Engineer: The target is an acetyltransferase, or possibly one domain of it: MKSLLRDDVLKGRKPFTWRRILLRCWRQPGKRFIVWWRIANCLFLQGGTFRRWAAFRINRKLESQYNTEIMLGADIGGGFRITHFHGVVITHNVVIGKNLLIRQNTTIGTKNNYGDRLITIGDNVNIGANSCIIGDQITIGDNVTIGAMSFINKDIPSNCTVYTEKVLSIKVAAAK

The starting binder is this nanobody, numbered sequentially along its chain: EVQLVESGGGLVQAGGSLRLSCVASGITSKLPNMAWYRQPPGNERDWVATISDRSTRYADSVKGRFTVSRDNAKNTLYLQMNSLEPEDTATYYCWDYKRRIWGQGTLVTVSS

Predicted complex (target, then binder):
């Protein structure tokens, strides 16, 4: 947890202290979500009835306050950033590497609610706004950029840009 | 009921190697997506490696030194740990993503 918080909040530049974390949360309210979510996820993974109850209560409050649901049990590496806290949803069936950047109205979720399900995402992945990664077994490599308004349901190799093609039509209003 | 039992831990000198096993009892099909975690003394559980049908992933601290594998015929998950360092000292756990259960853990101690 502490090394993750150092990467998320302090950008890995200074030693971890709770004082430094609290100061950054006062200056950057968006960091408050990441701090509380890391605490809740740590409690959840430790197990125990009270710890899991507390973790779920924290996560429900985060969902209400930030319109962002990251299910407990999700495995997300350090340097995690959410640009805008509007409609971000991440399933717990994930293993995600370092420096994930995710934008608003974006979903990482499974197609079904049964079976073996795992979405694996590498390091330095940048997900554009209004995009979906939906599937029960998807692997996305390292250094991938996903364009805005993209639907991803297949494996993506490392070191590429992927997007859903869009057709823009412009019709100039006719003179009489 | 599925249970996970880790084994193969012990004391090893720095630079040495160990192979951990995690036997999944009560599974009649192939092993699900699984992971290794470790808990250093006085610390929280940290992710080490994940194996799925499609890929393997490793924490940066173990890349190139650790290898995760599985044998579906034996319902066994393995972690081959090479070039061990004192920082690798921890209790190692296997994790079943489908059932969200832990094993009991196996202690690895790396002496300098």
């Amino acid at each position: 947890m502490k090394s993750l918080l150092r990467d998320d909040v302090l950008k890995g530049r200074k030693p971890f202290t709770w004082r430094r974390i609290l100061l950054r949360c006062w200056r950057q309210p968006g960091k408050r979500f990441i701090v509380w979510w890391r605490i809740a996820n740590c409690l959840f993974l430790q197990g125990g009835t009270f710890r899991r109850w507390a973790a779920f209560r924290i996560n429900r409050k985060l969902e209400s306050q930030y319109n962002t649901e990251i299910m407990l049990g999700a495995d997300i590496g350090g340097g995690f950033r959410i640009t805008h806290f509007h409609g971000v949803v991440i399933t717990h069936n994930v293993v995600i590497g370092k420096n994930l950047l995710i934008r608003q109205n974006t979903t990482i979720g499974t197609k079904n609610n049964y079976g073996d399900r795992l979405i694996t995402i590498g390091d330095n992945v940048n997900i554009g706004a209004n995009s979906c990664i939906i599937g029960d077994q998807i692997t996305i490599g390292d250094n991938v950029t996903i364009g805005a308004m993209s639907f991803i349901n297949k494996d993506i190799p490392s070191n590429c840009t992927v997007y859903t093609e869009k057709v823009l039509s412009i019709k100039v209003a006719a003179a009489k | 009921e599925v249970q996970l039992v880790e084994s193969g831990g012990g004391l090893v000198q720095a630079g040495g190697s160990l192979r951990l096993s995690c036997v999944a009892s009560g599974i009649t099909s192939k092993l699900p997506n699984m992971a290794w975690y470790r808990q250093p003394p006085g610390n929280e559980r940290d992710w080490v490696a994940t194996i799925s049908d499609r890929s393997t992933r490793y924490a940066d601290s173990v890349k190139g030194r650790f290898t995760v594998s599985r044998d579906n015929a034996k319902n066994t998950l393995y972690l081959q740990m090479n070039s061990l360092e004192p920082e690798d000292t921890a209790t190692y756990y296997c994790w079943d993503y489908k059932r969200r259960i832990w094993g009991q853990g196996t202690l690895v101690t790396v002496s300098s």

Analyst: All structures and binding effects here are computed from modelled interfaces, not measured.

Engineer: The first mutant has P32->I in CDR1 and R54->K in CDR2. P32 grazes target D116, and R54 forms a salt bridge with target D155. Is predicted binding lost?

Analyst: No, it's gained, and this becomes the reference. I32 packs against D116, while K54 keeps the bridge and hydrogen-bonds to the backbone of target Q137. Binder D53 also meets Q137, and binder K98 pairs with D116. A closer fit against these loops probably helps, though either mutation could be responsible.

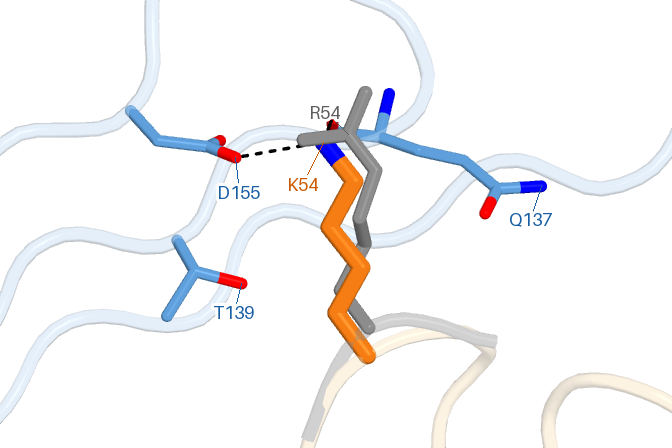
R54->K beside target Q137, T139 and D155, with the old side chain gray, the new one orange and target residues blue. These views use one predicted model apiece and draw its polar contacts as dashes; only those that persist from model to model count as bonds in the text.

Engineer: Next come S55->Q in CDR2 and R100->H in CDR3. S55 brushes target T120 and T139; R100 lies against target F44 and H92, hydrogen-bonding to the latter. Is predicted binding up, down, or flat?

Analyst: Down. Q55 packs on T139, and H100 still bonds to H92 but misses F44. Histidine's shorter reach may contribute, as may a contact lost between binder R57 and target G122.

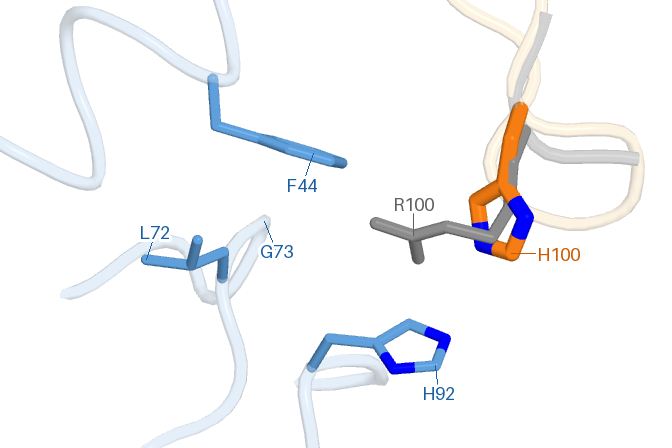
R100->H with target F44, L72, G73 and H92.

Engineer: N33 in CDR1 rests on target L118. If you tried N33->F with R100->V, giving up the arginine at F44 and H92, what would you anticipate?

Analyst: A large predicted decline. The mutant has no reliable docking position, so contacts cannot tell us whether the added ring, the lost arginine or their combination is responsible.

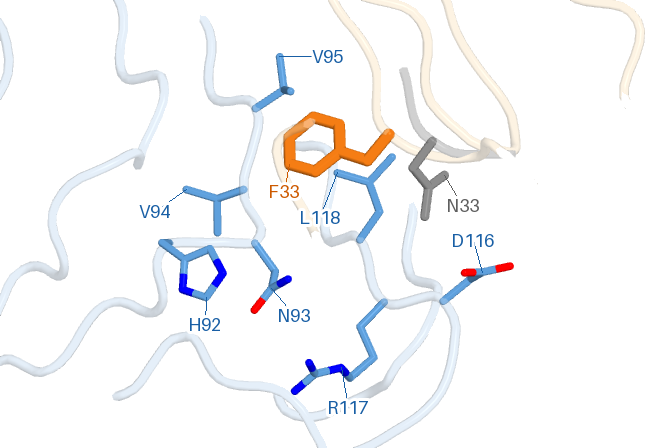
N33->F near target H92, V95, D116, R117 and L118.

Engineer: In CDR2, S52 skims target L118 and T120, while K54 engages target Q137 and D155. Is the predicted effect of S52->F with K54->N positive, negative, or null?

Analyst: Strongly negative, with no convincing pose. Asparagine cannot form a salt bridge with D155, and a rigid ring may crowd the space around position 52. Both are only inferences.

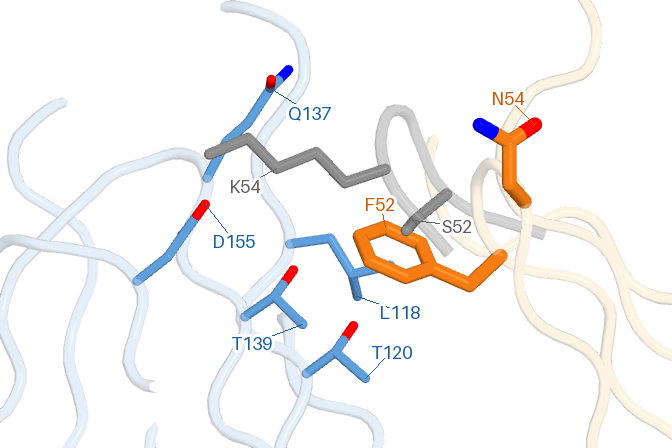
S52->F and K54->N with target L118, T120, Q137, T139 and D155.

Engineer: N33 touches target L118, and Y97 in CDR3 covers target V95 and L118. Does the variant with N33->M and Y97->F lose predicted affinity?

Analyst: Yes, a great deal, and its placement is uncertain. Both mutations remove polar groups, including the tyrosine hydroxyl, but the contacts don't explain the loss.

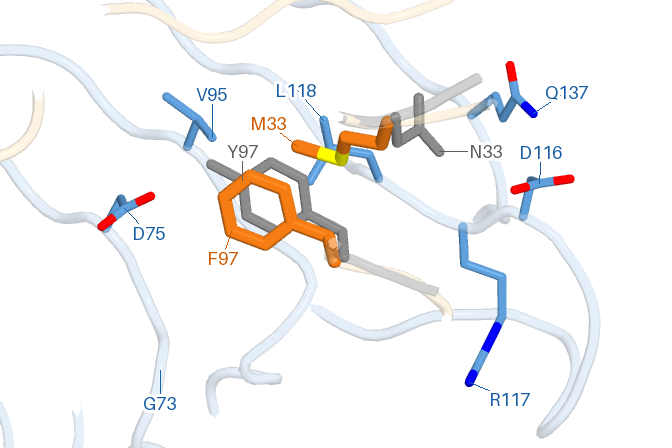
N33->M and Y97->F laid onto the reference pose, near target D75, V95 and L118.

Engineer: Now take S55->Q with Y97->W, replacing the serine near target T120 and T139 and the tyrosine on target V95 and L118. Is modelled binding lost?

Analyst: No, it's about preserved, and the reference stays. W97 covers the same hydrophobic pair, so a larger ring seems to fit. Q55 packs against both threonines, while binder D53 leaves target Q137.

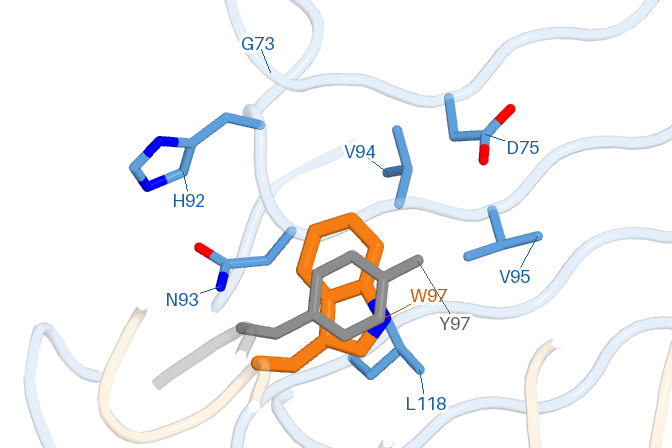
Y97->W with target D75, H92, V95 and L118.

Engineer: R57 in CDR2 lies on target T120 and G122 and forms salt bridges with target D123 and D142. R100 holds target F44 and H92. After R57->T and R100->H, is predicted binding up, down, or flat?

Analyst: Far down, without a dependable pose. R100->H does less harm alongside S55->Q, which casts suspicion on R57->T. Threonine has neither the length nor the charge to engage those aspartates.

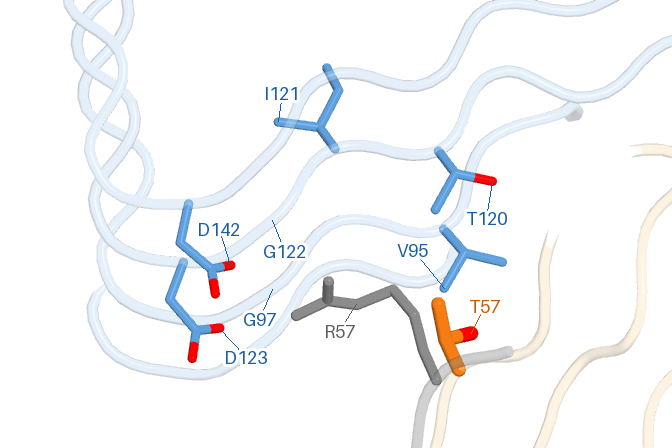
R57->T with target T120, G122, D123 and D142.

Engineer: D53 in CDR2 leans on target Q137. What would you anticipate from D53->Q together with R100->S, at the F44 and H92 contact?

Analyst: Essentially no predicted change, so neither is kept. Q53 hydrogen-bonds to Q137, and S100 trades the arginine's contacts for a backbone hydrogen bond with target R52. Binder R57 loses its bridge to target D142. Gains may offset losses, and R100 is apparently replaceable in this combination.

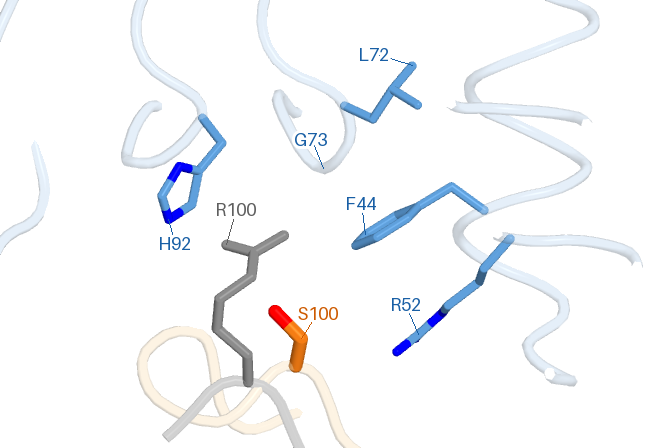
R100->S with target F44, R52 and H92.

Engineer: I32 packs against target D116, and D53 against target Q137. Is the modelled effect of I32->T with D53->L on affinity positive, negative, or null?

Analyst: Roughly null, leaving the reference unchanged. T32 adds a hydrogen bond to D116, and L53 still touches Q137. Both positions seem to accept polar or nonpolar side chains.

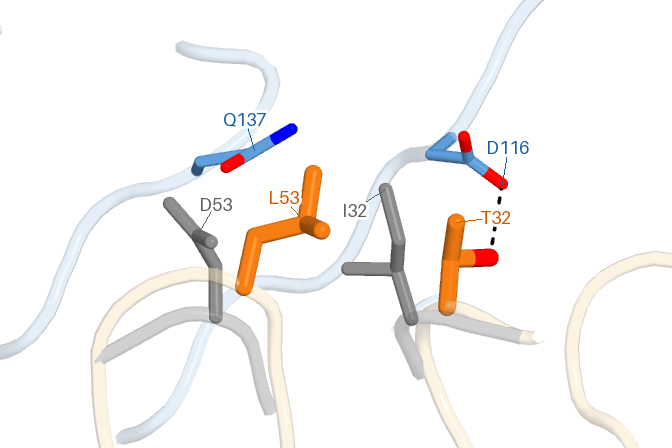
I32->T and D53->L with target D116 and Q137.

Engineer: Binder K98 in CDR3 touches target G115 and forms a salt bridge with target D116. R100 bonds to target H92 beside F44. Does K98->E with R100->V lose predicted affinity?

Analyst: Yes, affinity is lost. E98 finds a new partner in target R117, but puts a negative charge next to D116. V100 keeps the packing without the hydrogen bond. Either change could outweigh the new bridge.

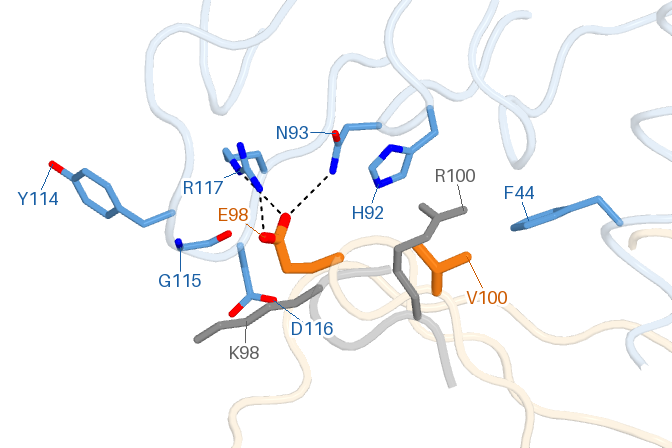
K98->E and R100->V with target F44, H92, D116 and R117.

Engineer: In CDR2, T50 sits on target V95, and S52 only grazes target L118 and T120. Is predicted binding lost with T50->K and S52->L?

Analyst: No, it's gained by a wide margin, making this the reference. K50 forms a salt bridge with target D75, and L52 takes over the packing on V95. Binder Y37 gives up its hydrogen bond to D75, which Y97 now contacts. Binder R57 bonds to the backbone of target I121, and binder W95 meets target L45. The pair plausibly works by matching charge to the acid and a flexible hydrocarbon to the hydrophobic strand, though their shares are unknown.

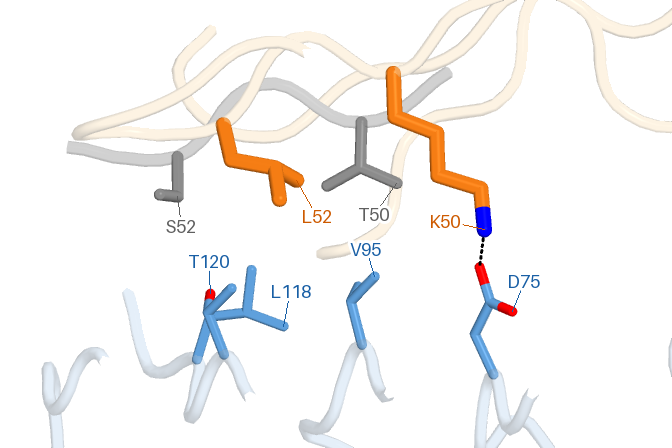
T50->K and S52->L with target D75, V95, L118 and T120.

Engineer: R57->W and W95->M replace that backbone bond to target I121 and the CDR3 ring on target L45. Is computed binding up, down, or flat?

Analyst: Sharply down, and no trustworthy pose emerges. Tryptophan may be unable to reach the backbone as arginine does, and methionine offers L45 less surface. The two effects can't be separated.

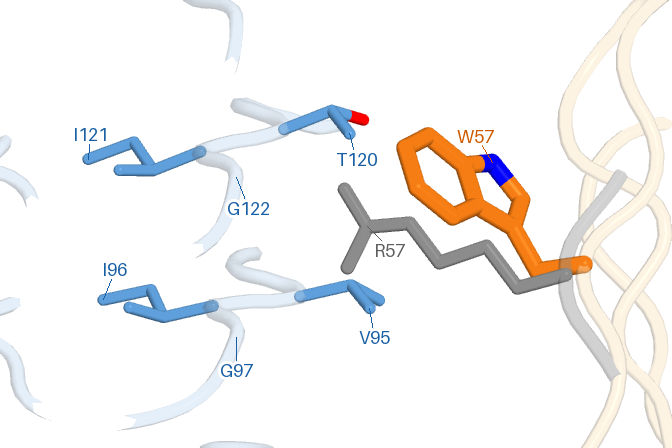
R57->W laid onto the reference pose, near target T120, I121 and G122.

Engineer: S55 is barely in contact with target T120. Y97 now hydrogen-bonds to target D75 and packs on it and V95. What would you anticipate from S55->G with Y97->F?

Analyst: A large predicted decline. F97 retains the packing but has no hydroxyl for D75, and G55 makes no lasting contact. Both mutants containing F97 fare badly, whereas tryptophan, which can donate a hydrogen bond, is tolerated in the earlier reference. That suggests a polar aromatic suits this spot, although glycine could also loosen CDR2.

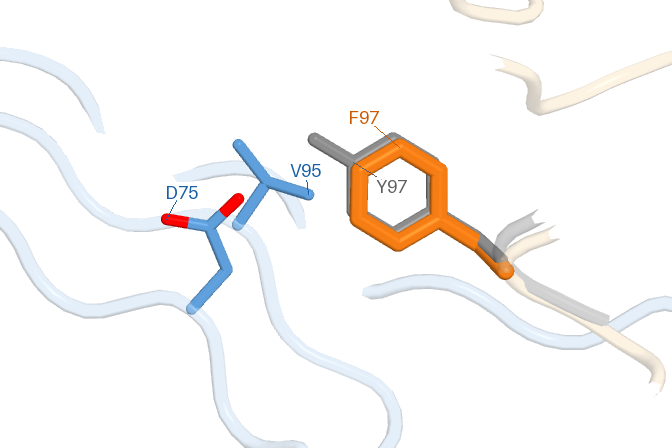
Y97->F with target D75 and V95.

Engineer: K98 pairs with target D116, while R100 hydrogen-bonds to target H92 and, through backbone, to target R52. Is the predicted effect of K98->A with R100->S positive, negative, or null?

Analyst: Negative. A98 touches D116 without a salt bridge, and S100 only brushes R52. Since S100 is tolerated in an earlier mutant, the missing lysine charge is a reasonable suspect, but the background differs.

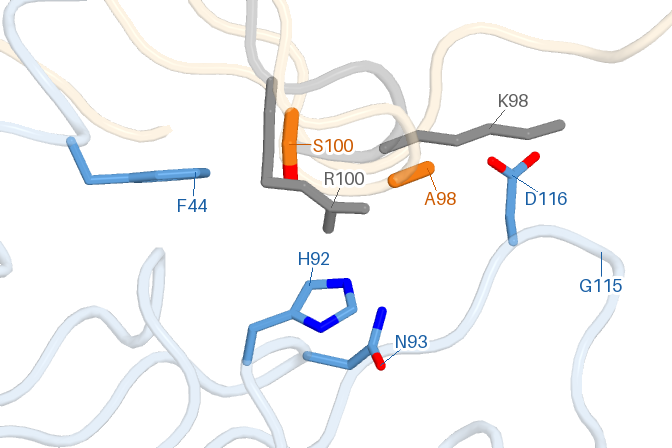
K98->A and R100->S with target F44, H92, N93, G115 and D116.

Engineer: In CDR1, I32 rests on target D116 and N33 on target L118. Does I32->L with N33->G lose modelled affinity?

Analyst: Yes, it does. L32 still meets D116, but G33 hardly reaches L118, and binder K98 packs less against D116. Having no side chain at 33 probably leaves the leucine poorly covered.

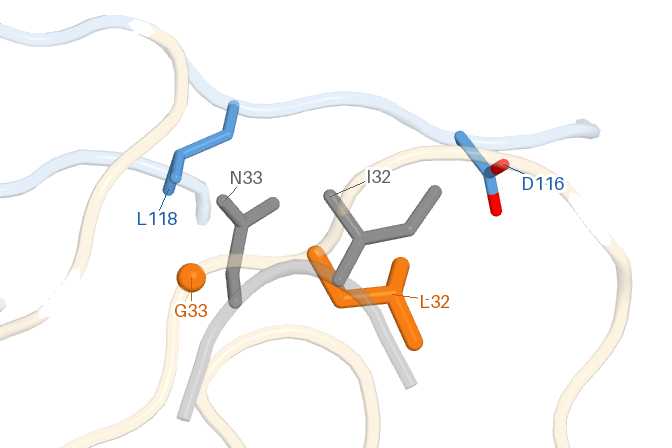
I32->L and N33->G with target D116 and L118.

Engineer: R57 bonds to the backbone of target I121, and K98 bridges to target D116. Is predicted binding lost with R57->I and K98->L?

Analyst: Yes, binding declines. I57 has no stable contact, and L98 packs on D116 without pairing charges. Every mutant replacing either residue has fallen, consistent with both sites preferring long, basic side chains.

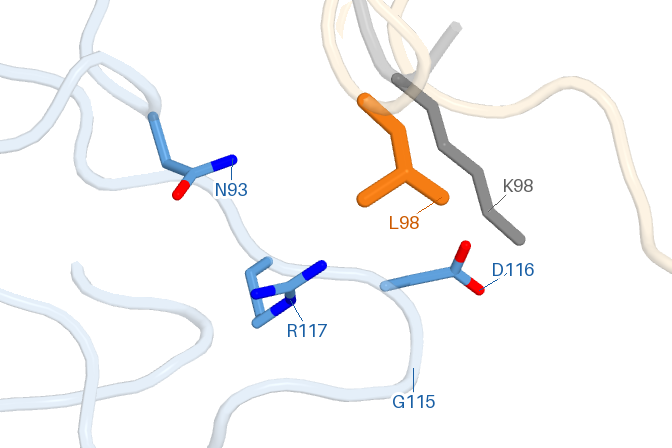
K98->L with target N93, G115, D116 and R117.

Engineer: N33 contacts target L118, and D53 now just skims target Q137. After N33->F and D53->S, is predicted binding up, down, or flat?

Analyst: Up, so both mutations enter the reference. F33 spreads across target D116, R117, L118 and Q137, while S53 lightly touches T120, Q137 and T139. The ring's broader coverage is the likely benefit, though serine may contribute. N33->F fares badly alongside R100->V before K50 and L52 are present, so its value may depend on the surrounding residues.

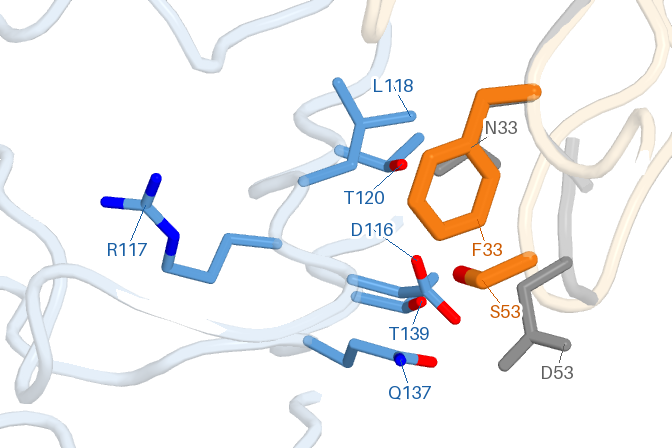
N33->F and D53->S with target D116, R117, L118, T120, Q137 and T139.

Engineer: Which design comes out best overall?

Analyst: That last one, carrying P32->I, N33->F, T50->K, S52->L, D53->S and R54->K. It has a confidently modelled interface and is predicted to bind far better than the start: EVQLVESGGGLVQAGGSLRLSCVASGITSKLIFMAWYRQPPGNERDWVAKILSKSTRYADSVKGRFTVSRDNAKNTLYLQMNSLEPEDTATYYCWDYKRRIWGQGTLVTVSS

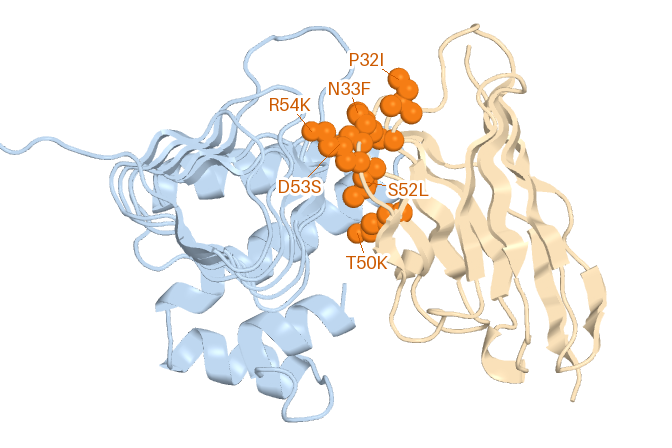
The final complex, with the target pale blue, the binder pale orange and side chains that differ from the start as orange spheres.

Engineer: What does this target want from a binder?

Analyst: The predictions favor hydrophobic cover for target V95 and L118, supplied by binder L52, F33 and Y97, with positive charges meeting the surrounding acids. Binder K50 pairs with target D75, K54 with D155, and K98 with D116. Tyrosine suits 97, where its hydroxyl also reaches D75.

Long arginines are favored at 57, for the backbone of target I121, and less strictly at 100, for target F44, H92 and N93. Binder W95 and framework W102 contact target L45, and framework E44 holds the target's N-terminus. Positions 32 and 53 look more permissive.

The predictions argue against removing the positive charge at 54, 57 or 98, and against phenylalanine at 52 or 97 or glycine at 33. Every mutation comes paired with another, so these preferences for individual positions remain inferences.